User: What is the target, and where does the binder sit?

Reply: It is methylated-DNA--protein-cysteine methyltransferase, a DNA repair protein from Endozoicomonas montiporae. The site combines an alanine- and glycine-rich helical surface with positively charged side chains and neighboring loops.

User: The target sequence is: MTLFHKYLNTPVGRFKLVADQEHLLAGYWVQSADDRSSFDLSQLSDEHPILNRAGIEMQEYMQGKRRSFDVPVKPEGTLFQKQVWQKLLEIPYGATVSYSELASSINNPKASRAVGAAVGKNPLLVFIPCHRVIGSSGALTGYAGGLEAKKWLLTLENP

The starting design, a 65-residue minibinder and our first reference, is: DRRLDFSEDDDDLFDELFFELFSQPEFADAVADDDEEFLANLSDGEFRDYFYYLLQRILRKYQRQ

Computed backbone of the complex, before any changes:
Amino acid sequence: MTLFHKYLNTPVGRFKLVADQEHLLAGYWVQSADDRSSFDLSQLSDEHPILNRAGIEMQEYMQGKRRSFDVPVKPEGTLFQKQVWQKLLEIPYGATVSYSELASSINNPKASRAVGAAVGKNPLLVFIPCHRVIGSSGALTGYAGGLEAKKWLLTLENP
Amino acid sequence: DRRLDFSEDDDDLFDELFFELFSQPEFADAVADDDEEFLANLSDGEFRDYFYYLLQRILRKYQRQ
Repeated sequence: MTLFHKYLNTPVGRFKLVADQEHLLAGYWVQSADDRSSFDLSQLSDEHPILNRAGIEMQEYMQGKRRSFDVPVKPEGTLFQKQVWQKLLEIPYGATVSYSELASSINNPKASRAVGAAVGKNPLLVFIPCHRVIGSSGALTGYAGGLEAKKWLLTLENP
Repeated sequence: DRRLDFSEDDDDLFDELFFELFSQPEFADAVADDDEEFLANLSDGEFRDYFYYLLQRILRKYQRQ
């Protein structure tokens, strides 16, 4: 199976997109210009239709011109993880939920900790909006892209 | 009162620490994908023991280098 990647510059850092022929599979912030974590998994591509579409939509989102994404995504994971990630997609632009509220939305209100683990494993940052999940105290908690990125995204969505 | 053994405030802080740390990919990988159902069924005390166990495993991994 052949995977392709593309890098984007965003206001809060360099972002890597990974796709197969038909779907976006991953999106995440990279800490350096030279990301070697997936040399054998993907090839740089400037002409890939899914990557180009995702790049345009990300730019529009970062400019405040887009509130939702149309690019097809296919996050890999367990059935529980996919259930959580699907509920993340249902959190409206500009809204936030707690980990316990998210657990209730999948009809397992005692599973907030398991939900937290699944949220932390989201392979598609921004496109699956895990930045919209916060602690029940109102604390931002963590974010795989870092707290600066999370604050930036939340401020973009609700200035 | 419920504060004697399982303070709601203490559990909330522990949960928030878990969410903050394990939102990072290298730490999130320490929670096995098939452990998610197990994690959902832990009592608060069992969760604290599990979290402590995960931290010890992560520390041992770095000490072996």

Reply: All structures and outcomes here are calculated, with nothing measured. Mutations are always in the binder, and I label target residues as such.

User: What's the binding verdict on F19Q/V31Q?

Reply: Unfavorable: weaker predicted binding. Phe19, in helix 1, rests against target Tyr99, Ser112, Arg113, Gly116 and Thr141, while the backbone of loop residue Val31 hydrogen-bonds to target Lys121. The variant has no reliable placement. Losing the aromatic ring plausibly hurts, though either mutation could be responsible.

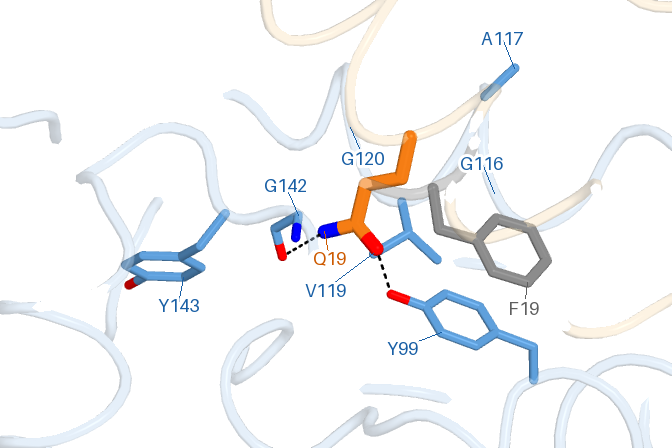
F19Q near target Tyr99 and Gly116, with the old side chain gray, the new orange and target residues blue. These views use one predicted model apiece and draw its polar contacts as dashes; some don't hold up in repeat predictions, and the text doesn't count them.

User: Is D33Q predicted to strengthen or weaken binding?

Reply: To weaken it. Asp33, in helix 3, touches target Thr78, hydrogen-bonds to target Gln81 and forms a salt bridge with target Lys121. Neutral glutamine cannot make that bridge, which may be why the binding mode becomes uncertain.

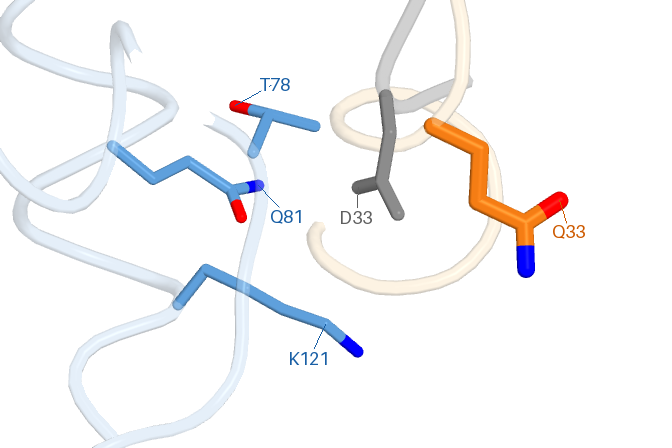
D33Q beside target Thr78, Gln81 and Lys121.

User: Does D15N/E20R make the binder stickier?

Reply: No, it is predicted to be less sticky. In helix 1, Asp15 pairs with target Arg113 and Glu20 lies against target Thr141. The variant finds no dependable pose. Removing acids and adding arginine probably suits this positive site poorly.

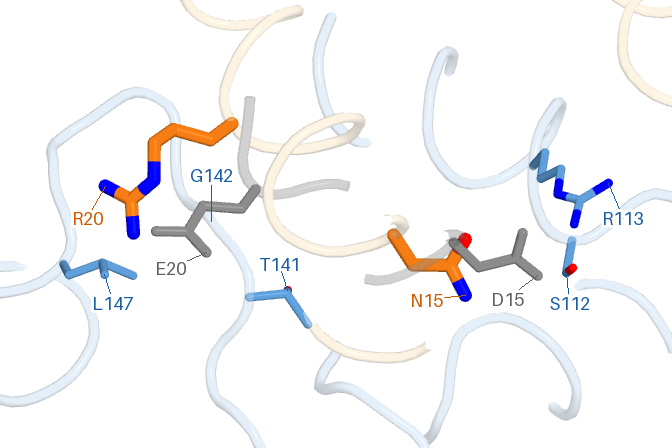
D15N/E20R near target Arg113 and Thr141.

User: Is S43W/F47Q a downgrade from the reference?

Reply: Yes, a large predicted downgrade. Loop residue Ser43 grazes target Arg113, and Phe47 in helix 4 leans on it. With the new pose unresolved, crowding by tryptophan and loss of the phenyl ring both remain possible causes.

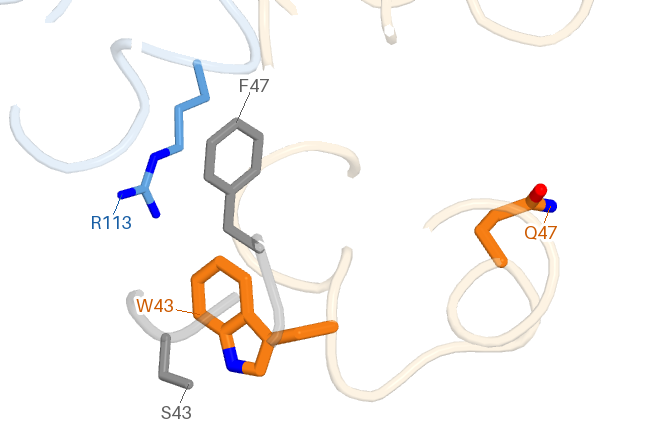
S43W/F47Q by target Arg113, with the variant overlaid on the earlier pose.

User: What's the verdict on F22Y/D33Q?

Reply: Unfavorable: binding is expected to weaken. Phe22, in helix 1, only brushes target Gly120, and the variant cannot be placed reliably. D33Q already hurts alone, so this round says little about tyrosine.

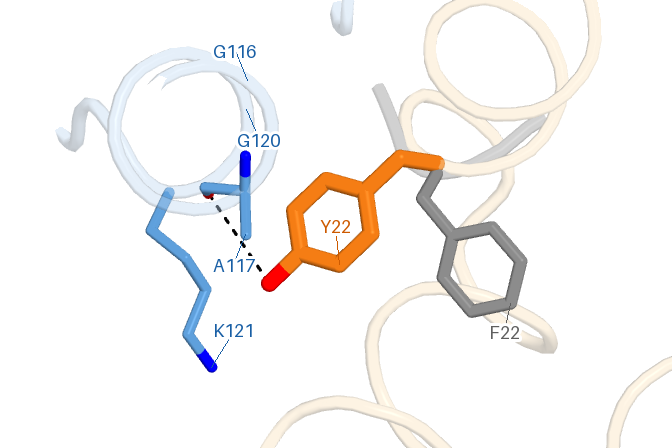
F22Y near target Ala117, Gly120 and Lys121.

User: Should E36I strengthen or weaken binding?

Reply: It is predicted to strengthen it. Glu36, in helix 3, hydrogen-bonds to target Thr78 and Gln81 and touches target Phe80. Isoleucine gives up those bonds and nestles among target Phe80, Ala114, Ala117, Ala118 and Lys121, a largely nonpolar patch that likely prefers a hydrocarbon side chain. Phe22 also settles against target Ala117 and Lys121, though a few contacts elsewhere lapse. This becomes the reference.

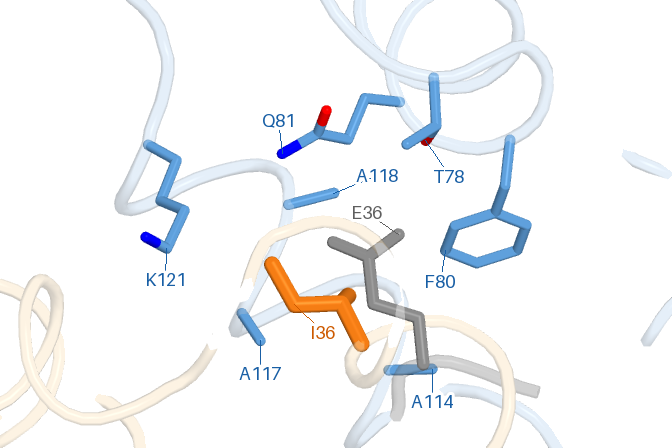
E36I among target Phe80, Ala114, Ala117 and Ala118.

User: Does V31T/D44R make it stickier?

Reply: No, far less sticky in the model. Val31 bonds to target Lys121 through its backbone, which threonine could also do. Asp44, in helix 4, forms a salt bridge with target Arg113, so reversing its charge is the likelier culprit, although the new pose is too uncertain to tell.

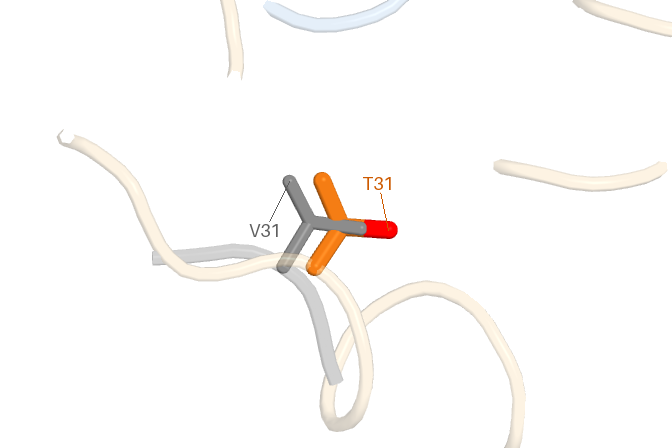
V31T, with no target residue near enough to draw.

User: Would F22M count as a downgrade?

Reply: No, a large predicted upgrade. Methionine meets target Ala117 and Lys121 just as phenylalanine does, and Ser23 even loses a hydrogen bond to the backbone of target Tyr143. The contacts do not explain the gain; perhaps a flexible chain fits this shallow surface better than a rigid ring. Met22 joins the reference.

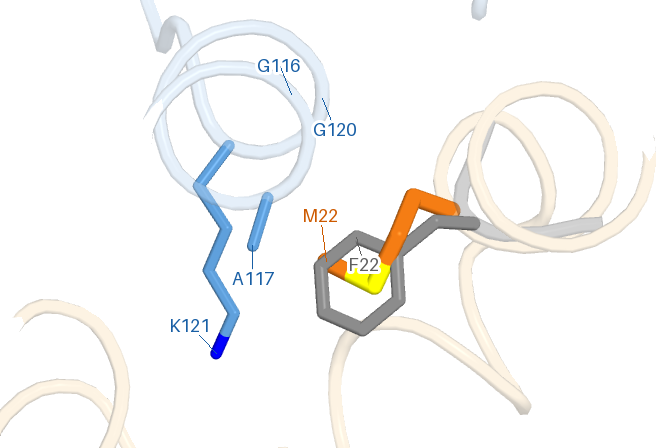
F22M against target Ala117 and Lys121.

User: What's the verdict on D12Q/F47D?

Reply: Strongly unfavorable: much weaker predicted binding. Position 12, in helix 1, merely shifts from skimming target Ser136 to skimming target Ser137. Asp47 gains a salt bridge with target Arg113, but Met22 loses contact with target Lys121, and Ile36 with target Ala114. Phe47 may support the binder's shape in a way a salt bridge cannot replace, though its effect is not isolated.

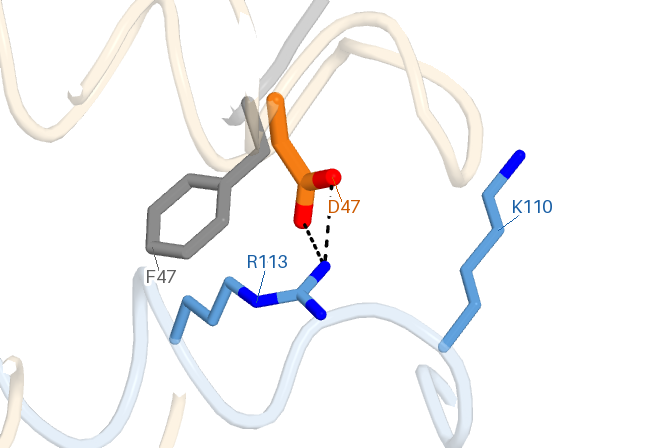
F47D near target Lys110 and Arg113, with the old binder overlaid on the new pose.

User: Is D12G/E16D expected to strengthen or weaken binding?

Reply: Neither; predicted binding stays about the same. Gly12 loses a marginal contact. One helical turn along, the shorter Asp16 still touches target Thr141 but drops Glu16's hydrogen bond to target Ser137, suggesting that bond matters little. The reference stands.

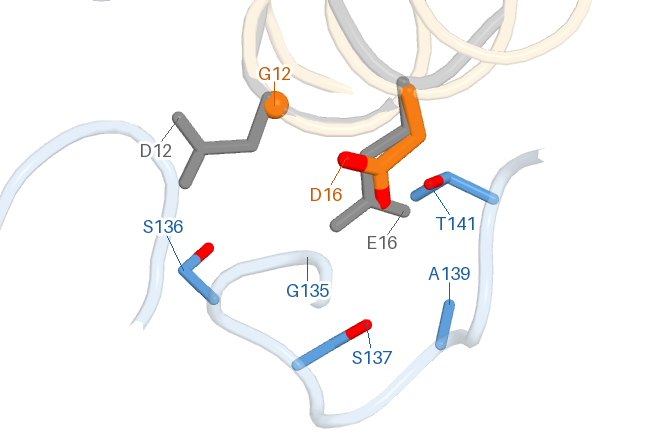
D12G/E16D beside target Ser136, Ser137 and Thr141.

User: Does D44G make it stickier?

Reply: No, less sticky by prediction. Gly44 hardly reaches target Arg113, and the salt bridge disappears. Leu39 picks up contact with that arginine, apparently without compensating. Together with the D44R variant, this points to a preference for negative charge here.

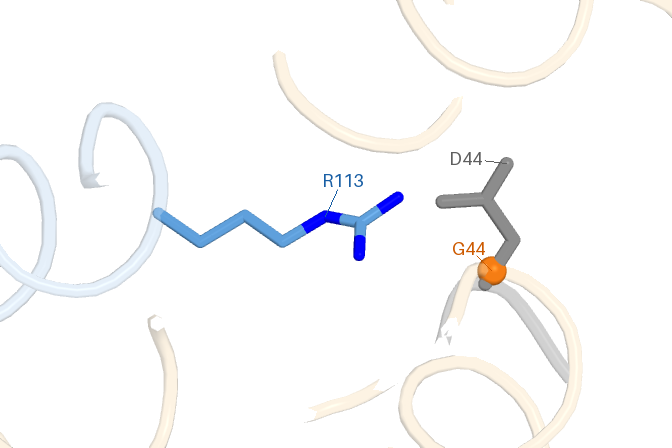
D44G beside target Arg113.

User: Should S23G/A28R be considered a downgrade?

Reply: No, a predicted upgrade. Gly23, in helix 1, loosens serine's contact with target Gly142 and Tyr143. Arg28, in helix 2, keeps alanine's backbone hydrogen bond to target Lys121 and now lies along target Gly120, Lys121 and Ala144. Phe19 also regains target Thr141. Arginine's long chain may cover more surface, but the credit belongs to the pair, and both enter the reference.

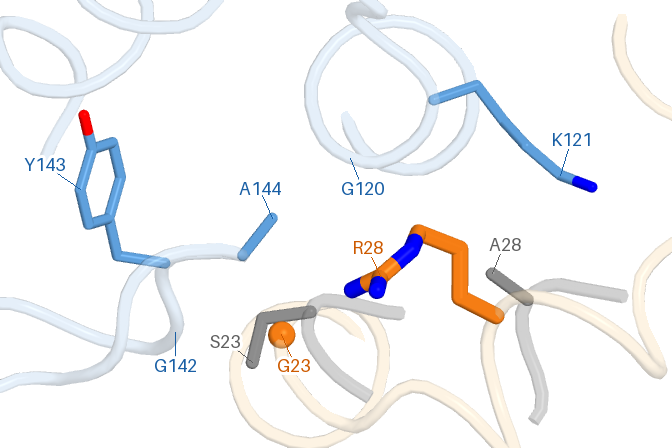
S23G/A28R near target Gly120, Lys121, Tyr143 and Ala144.

User: What's the verdict on F18E?

Reply: Strongly unfavorable: far weaker predicted binding. Phe18, in helix 1, covers target Ala117, and with glutamate no trustworthy pose emerges. A charge is probably costly against this nonpolar spot, even with target Arg113 nearby.

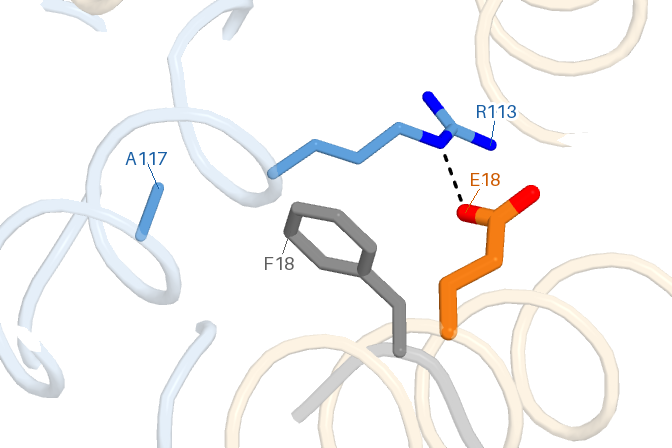
F18E near target Arg113 and Ala117.

User: Will E20S/A40I strengthen or weaken binding?

Reply: Neither; computed binding hardly moves. Ser20 stays against target Thr141 and adds a hydrogen bond to its backbone. Ile40, in helix 3, extends alanine's contact with target Ala111 to target Phe80 and Ala114. The added contacts bring no evident benefit, so the reference stays.

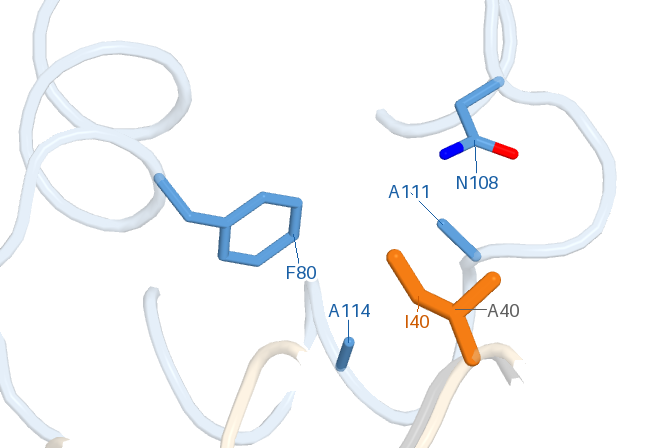
A40I near target Phe80, Ala111 and Ala114.

User: Does F19V make it stickier?

Reply: No, it is modelled as less sticky. Valine keeps target Tyr99 and Gly116 but loses target Ser112, Arg113 and Thr141, despite new polar contacts from Leu42 and Asp44. Being hydrophobic seems insufficient here; phenylalanine's size and shape likely matter.

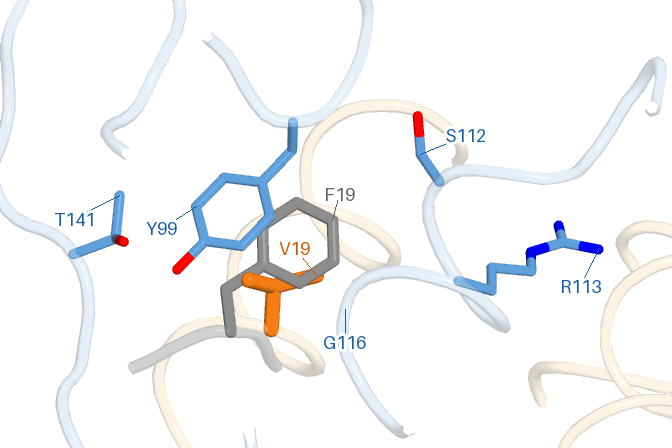
F19V among target Tyr99, Ser112, Arg113, Gly116 and Thr141.

User: Is E20S/P25A a downgrade?

Reply: No, essentially a lateral move in the predictions. Serine touches target Thr141 as glutamate does, and position 25, in helix 2, makes no lasting target contact with either side chain. Both positions appear tolerant of these mutations, and the reference is unchanged.

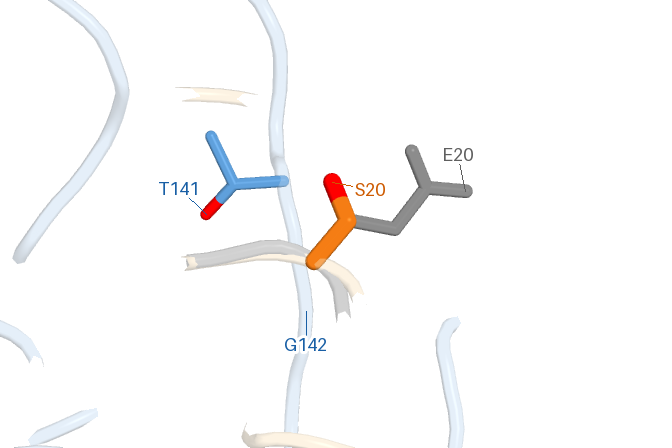
E20S beside target Thr141 and Gly142.

User: Which design comes out best overall?

Reply: The one carrying F22M/S23G/A28R/E36I, predicted to bind far better than the start, with a confidently modelled interface.

Its sequence is: DRRLDFSEDDDDLFDELFFELMGQPEFRDAVADDDIEFLANLSDGEFRDYFYYLLQRILRKYQRQ

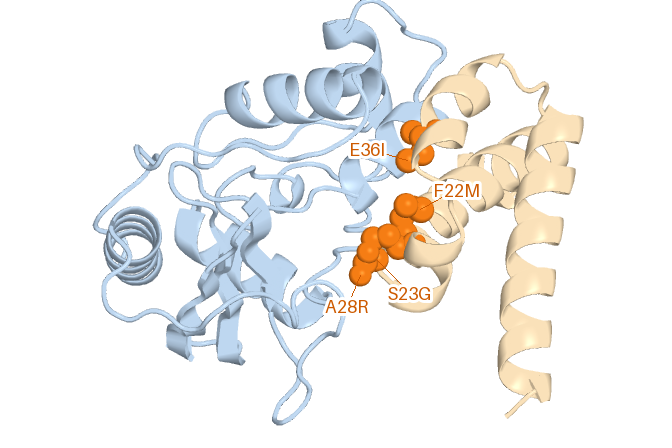
The final complex, with the target pale blue, the binder pale orange and side chains that differ from the start as orange spheres.

User: What does this target want from a binder?

Reply: The predictions favor a nonpolar center: Phe18 and Met22 over target Ala117, the large Phe19 beside target Tyr99, and Ile36 in the patch by target Phe80. Around it, they favor acids facing the target's positive charges: Asp33 at target Lys121, and Asp44 and probably Asp15 at target Arg113. Gly23 and Arg28 help as a pair, and Phe47 seems worth keeping.

Positions 12, 16, 20, 25 and 40 appear more forgiving. The predictions argue against removing the salt-bridging acids, shrinking Phe19, putting charge at position 18, or assuming that an extra contact means a better design.